The target, a DUF4145 domain-containing protein from Pseudomonadota: MEPMAGANRGPVPKEVPRNIATDYIESCRVLTISPKASAALARRCLQAVLRAHGYVAKDLAREIDMLLSETDTTKAIPITLRTVVDGIRNFGNFSAHPITDVTTLQIIDVEPAEAEWCLEVLEECFEHFYVRPAHAAARKAALDAKLAAAGKPSSKG

The starting design, a 69-residue minibinder: DRERRRLLARQVEEIPSLRDPEIRREFDRGYRRLWRSSRFRRAYREARRRGASEEDALKIGAAVARAFQ

Modelled complex:
Amino acid sequence: MEPMAGANRGPVPKEVPRNIATDYIESCRVLTISPKASAALARRCLQAVLRAHGYVAKDLAREIDMLLSETDTTKAIPITLRTVVDGIRNFGNFSAHPITDVTTLQIIDVEPAEAEWCLEVLEECFEHFYVRPAHAAARKAALDAKLAAAGKPSSKG
Amino acid sequence: DRERRRLLARQVEEIPSLRDPEIRREFDRGYRRLWRSSRFRRAYREARRRGASEEDALKIGAAVARAFQ
Repeated sequence: MEPMAGANRGPVPKEVPRNIATDYIESCRVLTISPKASAALARRCLQAVLRAHGYVAKDLAREIDMLLSETDTTKAIPITLRTVVDGIRNFGNFSAHPITDVTTLQIIDVEPAEAEWCLEVLEECFEHFYVRPAHAAARKAALDAKLAAAGKPSSKG
Repeated sequence: DRERRRLLARQVEEIPSLRDPEIRREFDRGYRRLWRSSRFRRAYREARRRGASEEDALKIGAAVARAFQ
């Protein structure tokens, strides 16, 4: 049973570990009332995902930089995730740079959009780090079962 | 008022992260900002009168309040 993410967003993919899913779900639940509280929970969730996959630095901004700088093509994030991560770096919640006065003047409209972008980054991270690898493993397992039934060696890939 | 306090109490009970003081402080700020808006209060109450859940009414009220920028 997939945890429910709250009224505004769909369920968390079942492949996502429960401890990570919890911060995402609660971030979604507080979004309407406090985009800032939502972003704080989303930041904590994102840091947990990145650290679980080897992107560990002194703060989240540097961990995001590690992700964007990944040179191993088997680990590189897809262009869709890169686009969302690049967009979110322009908000002060995930940047080492101070929040500008322009963003302050649009706090109500920008705050919900900023928090929603944090959640979009997480959703793309869930697909990249958890869903796609699990589906690939399932496809390999299905192929290997067919090969074993035919008396053939397991697949390489 | 009483409606505001009941809703806040339910939110705190249902969302364990609001027990963290830092998260709670930001949540309370957002909560107070919305409830200061007459547009929010009217839209929220109208949605509730029409049978919307508390969560759906909050979404409707917040959307109305934020549309007038």

The site was a mostly helical surface where the target's hydrophobic Val30 and Ile33 lay among its charged Glu26, Arg29 and Lys36. The binder met it with helices 1, 2 and 4 and the loop after helix 1. All structures and binding changes here were computed, not observed. Each step tested one replacement against the reference, the best design up to that point.

The first step, G30F, replaced a helix 2 glycine that only grazed target Ile33. It was predicted to disfavor complex formation strongly. No reliable binding mode emerged, perhaps because there was no room for a ring where glycine had sat.

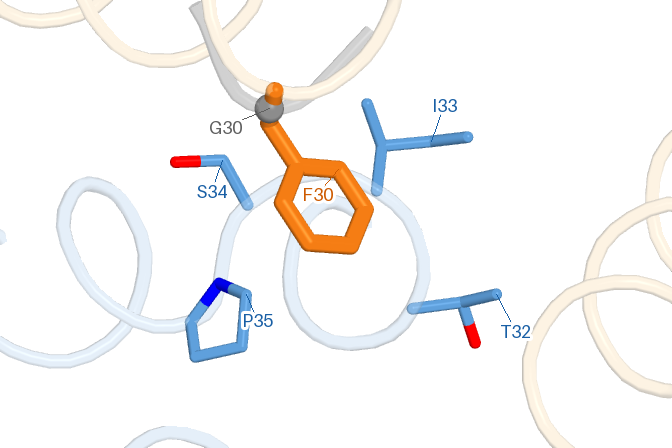
G30F beside target Thr32, Ile33, Ser34 and Pro35, with the old residue gray, the new one orange and the target blue. Dashes in these pictures mark polar contacts in a single prediction; the discussion ignores those that don't recur across predictions.

K59L changed a helix 4 lysine that brushed target Ala7, Asn8 and Thr32. The variant was predicted to bind far less avidly than the reference. It could not be placed with confidence, a larger effect than such light contacts explained.

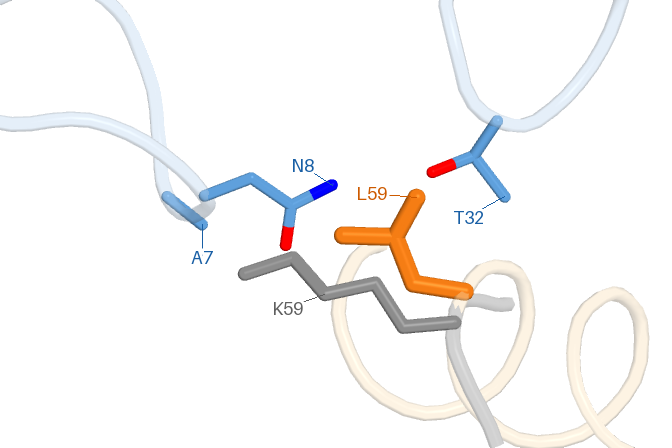
K59L with target Ala7, Asn8 and Thr32.

E26R reversed the charge of a helix 2 glutamate lying against target Lys36. In this variant, the modelled interaction was greatly weakened. No convincing complex formed, plausibly because the long, positive arginine repelled that lysine.

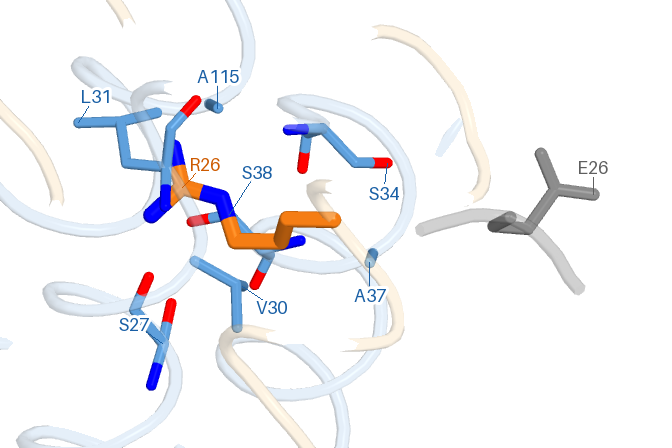
E26R among target residues including Val30, Ser34 and Ala37.

E14V replaced the helix 1 glutamate that formed a salt bridge with target Arg29. The predicted outcome was a more stable complex, and the variant became the reference. Val14 had a backbone hydrogen bond to the same arginine. Elsewhere, binder Asp20 gained a salt bridge to target Arg44, while binder Ile23 and Ala62 settled against target Ala40 and Thr32, respectively. Giving up one ion pair may have let the whole binder seat better.

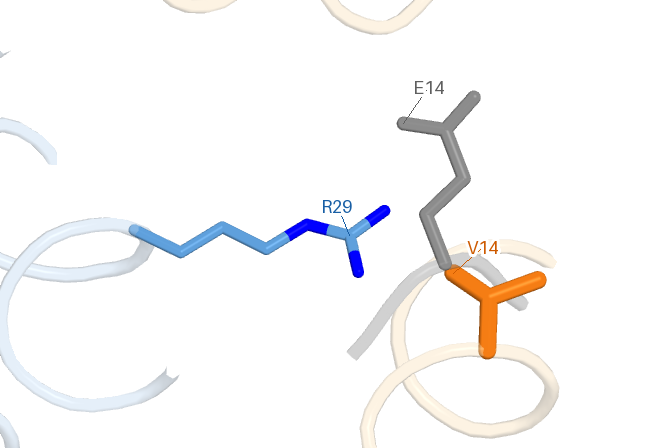
E14V next to target Arg29.

L58R put a charge in place of a helix 4 leucine resting on target Ile33. This was expected to disfavor complex formation. The arginine still reached Ile33, and new contacts appeared with target Leu105 and Ile107, but binder Asp20 lost its salt bridge and binder Ile23 left target Ala40 and Leu41. Leucine probably made the better match for a nonpolar partner.

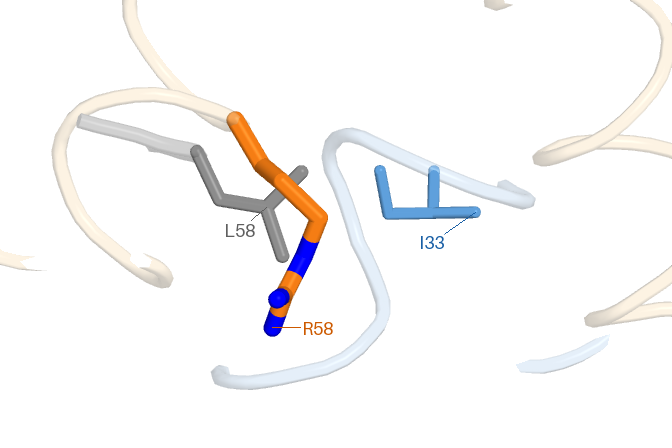
L58R next to target Ile33.

L34K exchanged another leucine touching target Ile33, this one in helix 2. The variant was expected to bind much less avidly than the reference. Its position on the target was unresolved, presumably reflecting the cost of burying a charge in a hydrophobic cluster.

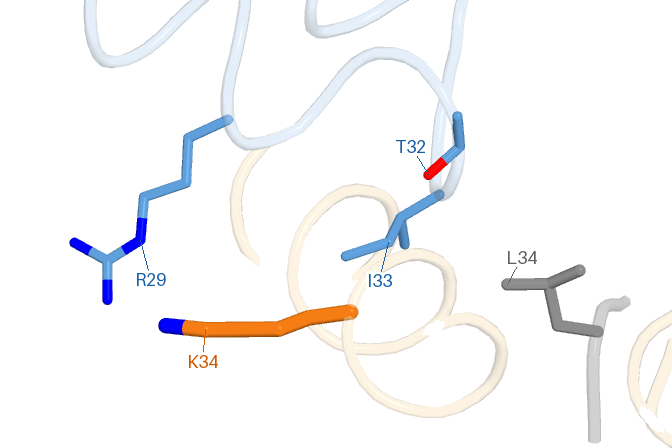
L34K with target Arg29, Thr32 and Ile33.

R66Y replaced a helix 4 arginine that lay across target Thr32 and Pro35. The computed interaction was weakened. Tyrosine contacted target Pro112 instead, and binder Pro16 gained contact with target Glu26. The rigid ring may have been unable to follow the surface as the flexible arginine had.

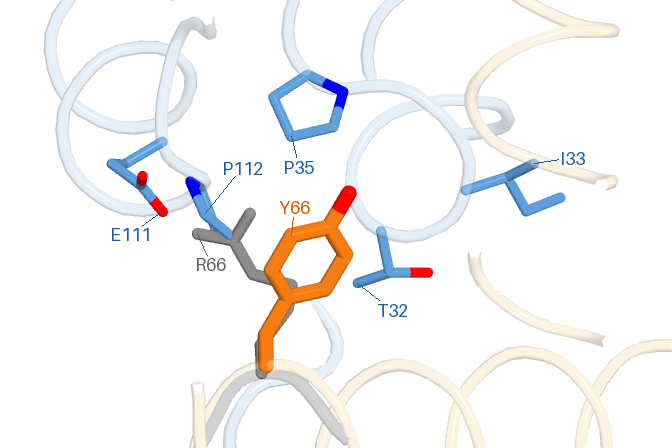
R66Y with target residues including Thr32, Pro35 and Pro112.

F27Y added a hydroxyl to the helix 2 phenylalanine covering target Val30 and Ile33. The predicted result was a destabilized complex. The ring kept both partners and binder Glu26 gained a salt bridge to target Lys36, but binder Ile23 and Arg66 lost their packing with target Ala40 and Thr32. A polar tip probably suited this nonpolar patch poorly.

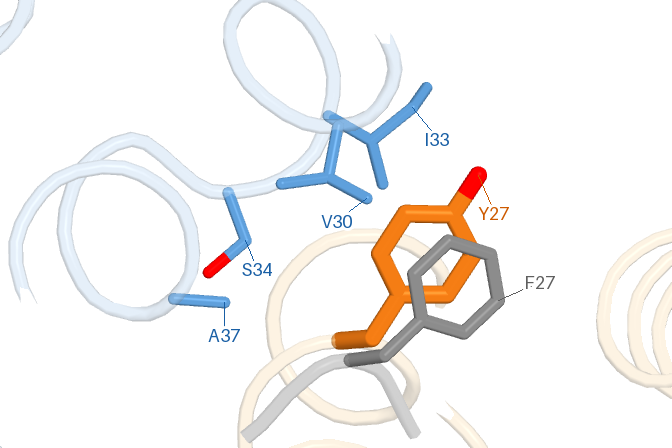
F27Y with target Val30, Ile33, Ser34 and Ala37.

D56L changed a helix 4 aspartate that had no persistent contact with the target. The replacement was predicted to disfavor complex formation. Leucine made no lasting contact either, so the interface offered no explanation.

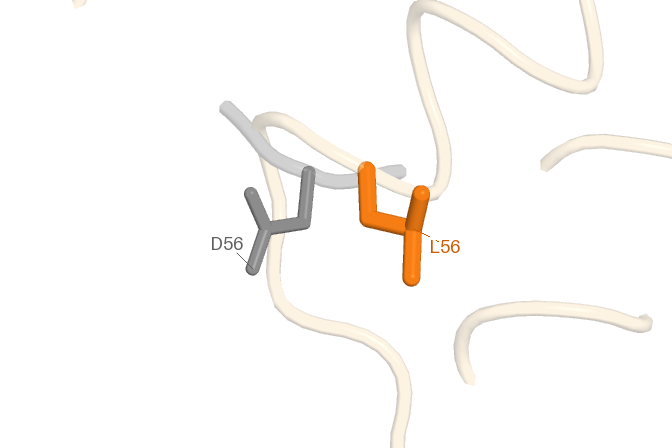
D56L, with no target residue near enough to draw.

P16R replaced a loop proline in marginal contact with target Glu26. The variant was predicted to bind far less avidly than the reference. Despite the nearby acid, no dependable binding mode was found. Proline restricts the backbone, and it may have held binder Ile15 and Ser17 in position against the target.

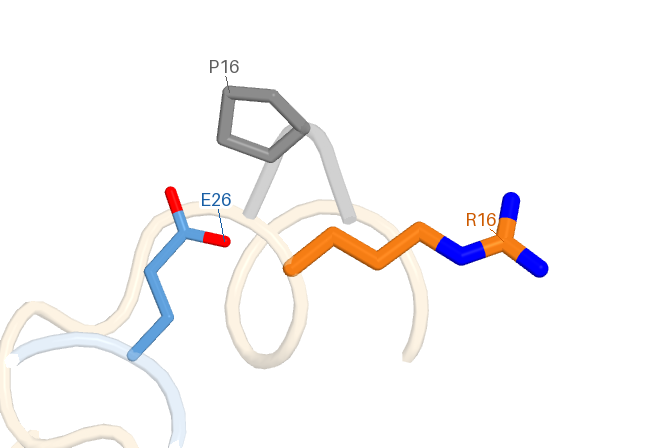
P16R next to target Glu26.

F27H returned to the phenylalanine over target Val30 and Ile33. Here the modelled interaction was severely weakened. The binder had no well-defined placement, suggesting that a smaller, more polar ring could not supply the hydrophobic surface needed.

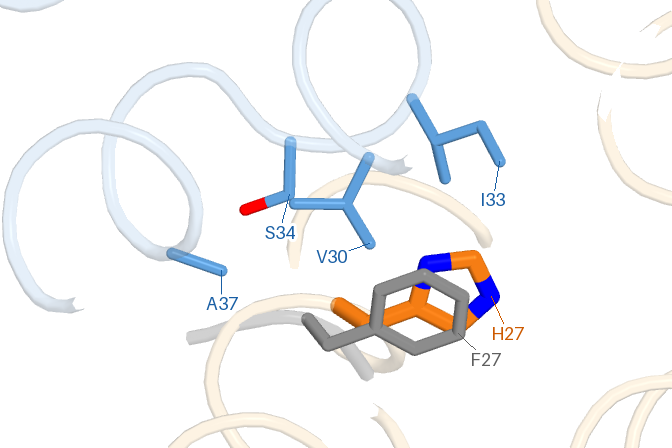
F27H with target Val30, Ile33, Ser34 and Ala37.

Y31L swapped a helix 2 tyrosine that leaned on target Ile33. The computed outcome was a stabilized complex, making E14V/Y31L the reference. Leucine kept the contact, and its compact aliphatic side chain may have fitted the isoleucine better. Binder Ile23 and Arg66 lost their packing with target Ala40 and Thr32, just as in F27Y, so those contacts seemed dispensable.

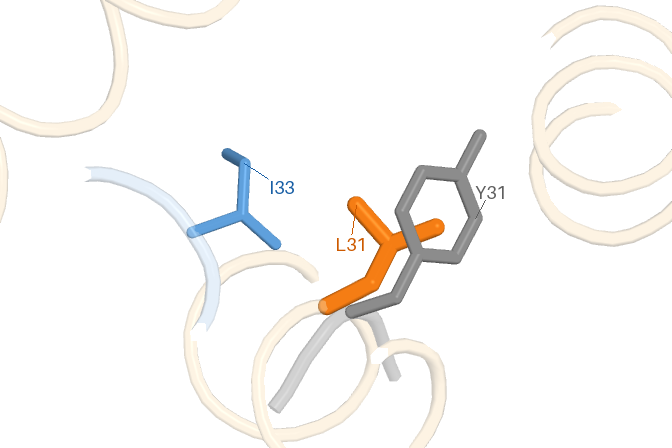
Y31L next to target Ile33.

E26V removed the charge of binder Glu26, which now touched target Lys36 and Ala37 and had a backbone hydrogen bond to target Ser34. It was expected to leave complex formation about the same, and was not kept. Valine lacked the hydrogen bond but retained the packing and reached target Ile107, perhaps an even trade.

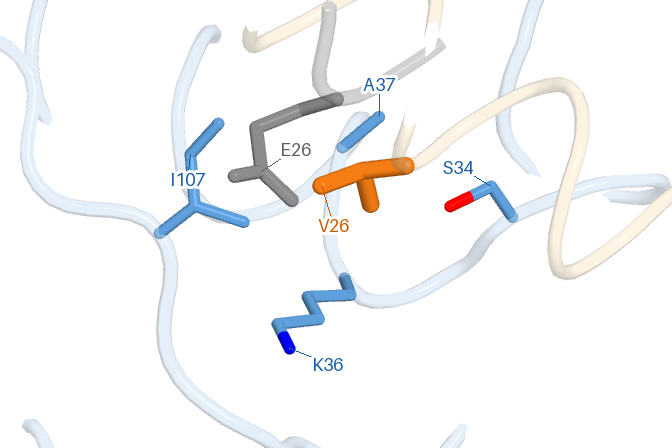
E26V with target Ser34, Lys36, Ala37 and Ile107.

E26D shortened that same glutamate beside target Ser34, Lys36 and Ala37 by one methylene. The variant was predicted to bind more avidly than the reference, and was carried forward. Aspartate preserved those contacts and added a salt bridge to Lys36, probably because the shorter chain placed its carboxylate better. Binder Arg66 regained target Thr32, although binder Arg29 came close to the like charge of target Lys36.

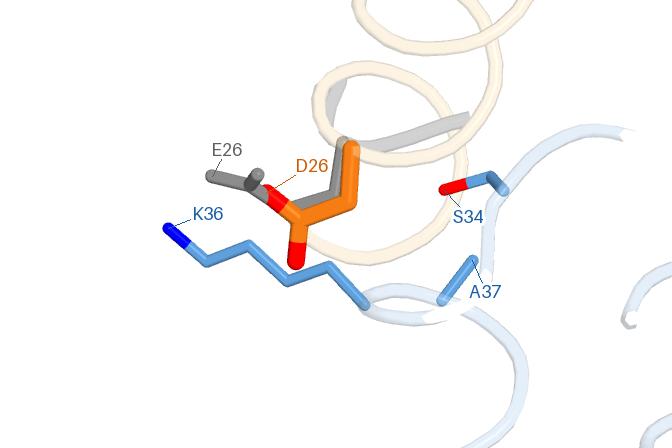
E26D with target Ser34, Lys36 and Ala37.

V14H, made on E14V/E26D/Y31L, replaced the valine with the backbone hydrogen bond to target Arg29. The predicted interaction was roughly preserved, and valine stayed. Histidine only skimmed the arginine, and binder Arg66 lost its packing with target Thr32, suggesting that neither contact was decisive.

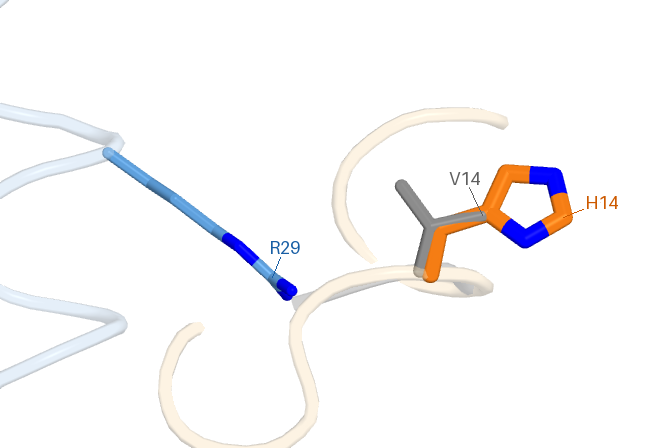
V14H next to target Arg29.

F27T put a small, branched side chain in place of the ring spanning target Val30, Ile33 and Ser34. The modelled outcome was a less stable complex. Threonine still touched Val30 and Ile33, but binder Leu34 lost target Ile33, and binder Asp26 lost its links to target Ser34 and Ala37. New contacts, including some with target Leu105 and Ile107, apparently could not make up for the missing hydrophobic bulk.

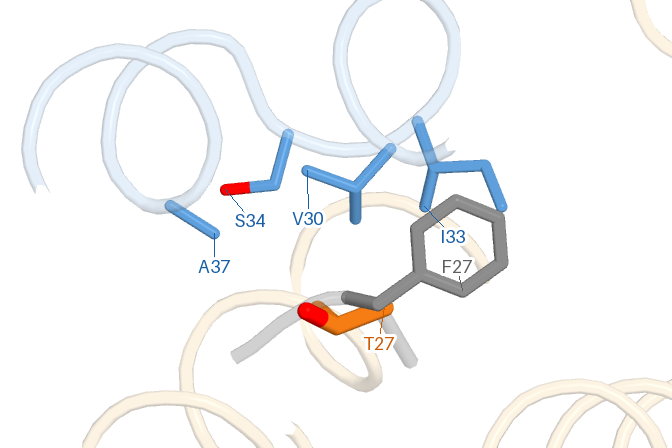
F27T with target Val30, Ile33, Ser34 and Ala37.

P16M revisited the loop proline that grazed target Glu26. It was predicted to disfavor complex formation by a wide margin. No trustworthy arrangement emerged, and since neutral methionine fared like arginine, the loss of proline looked the more probable cause.

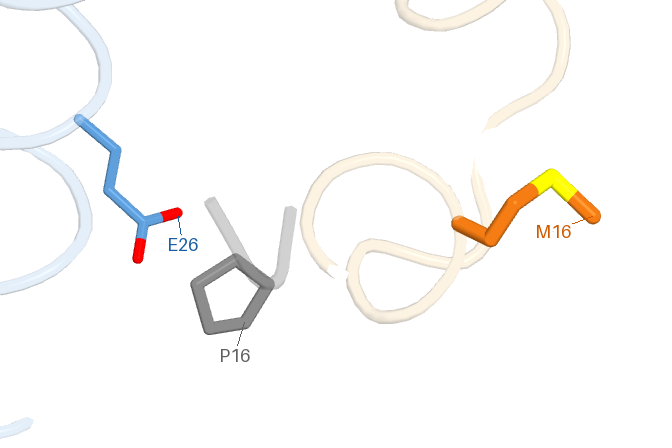
P16M next to target Glu26.

K59I replaced the helix 4 lysine, by now in faint contact with target Thr32 alone. The variant was expected to bind much less avidly than the reference. Isoleucine found no steady partner and the binder shifted, losing hydrogen bonds to target Arg29 and Arg44 and packing with target Leu41. Taken with K59L, this suggested that a charged or polar residue here helped set the binder's orientation.

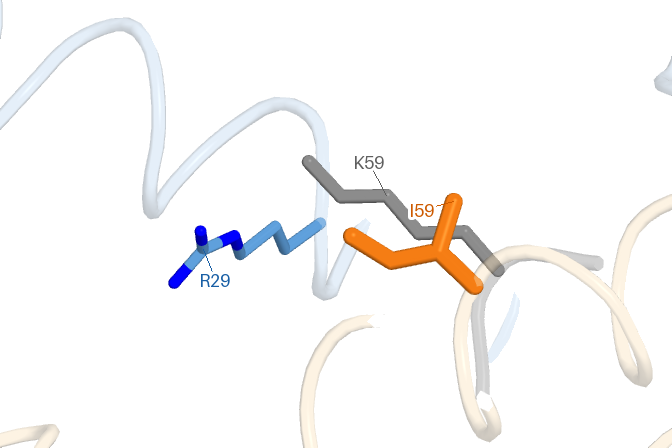
K59I shown with target Arg29.

P16Y put an aromatic ring in place of the proline at the edge of target Glu26. The computed interaction was weakened. Tyrosine made no lasting contact and the binder moved: its Leu18 took up target Glu26 and Val30, its Ile15 left target Glu26 and Arg29, and its Ser17 replaced Val14 in hydrogen bonding to that arginine. This again fitted a role for proline in shaping the loop.

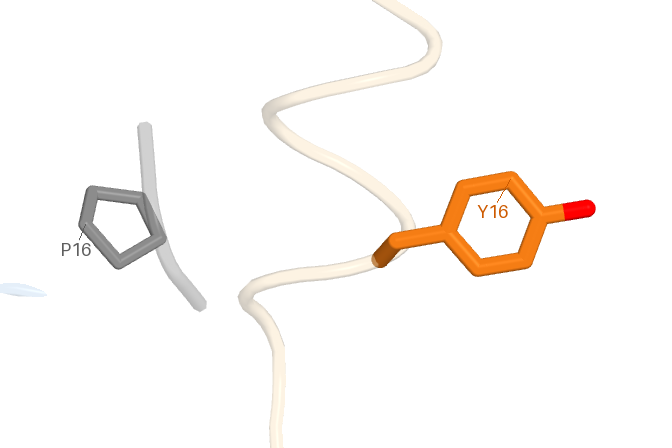
P16Y, with no target residue near enough to draw.

The best design overall was E14V/E26D/Y31L, predicted to bind far better than the start and with a confidently modelled interface: DRERRRLLARQVEVIPSLRDPEIRRDFDRGLRRLWRSSRFRRAYREARRRGASEEDALKIGAAVARAFQ

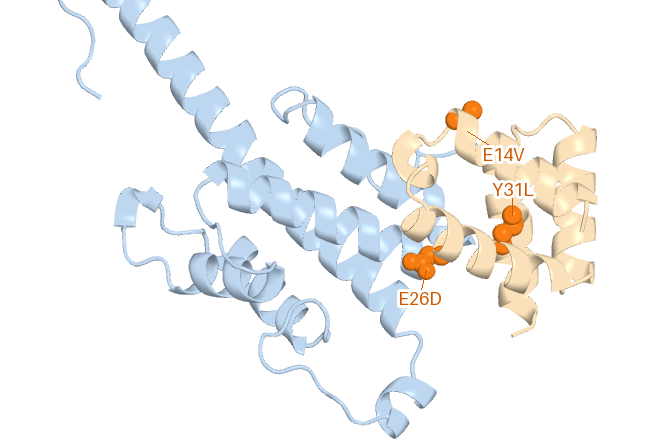
The whole final complex, with the target pale blue, the binder pale orange and the E14V/E26D/Y31L side chains as orange spheres.

The predictions favored a hydrophobic cluster around target Ile33, built from binder Phe27, Leu31, Leu34 and Leu58. Position 27 did best with a large, nonpolar ring that also covered target Val30, and position 31 preferred leucine to tyrosine. Beside the cluster, a short acid at binder position 26 paired with target Lys36. In the loop, binder Ile15 lay against target Glu26, Arg29 and Val30, and binder Ser17 hydrogen bonded to target Glu26 and Arg44, with proline favored between them. At the rim, binder Glu55 paired with target Arg29, binder Arg66 held target Thr32, and binder position 14 did better with valine than glutamate, with histidine about as good as valine.

The predictions argued against charged or polar side chains in the cluster, a bulky ring at binder position 30, arginine at 26, tyrosine at 66 and the loss of Pro16. They also disfavored aliphatic replacements for binder Asp56 and Lys59, even though those residues had little or no contact with the target.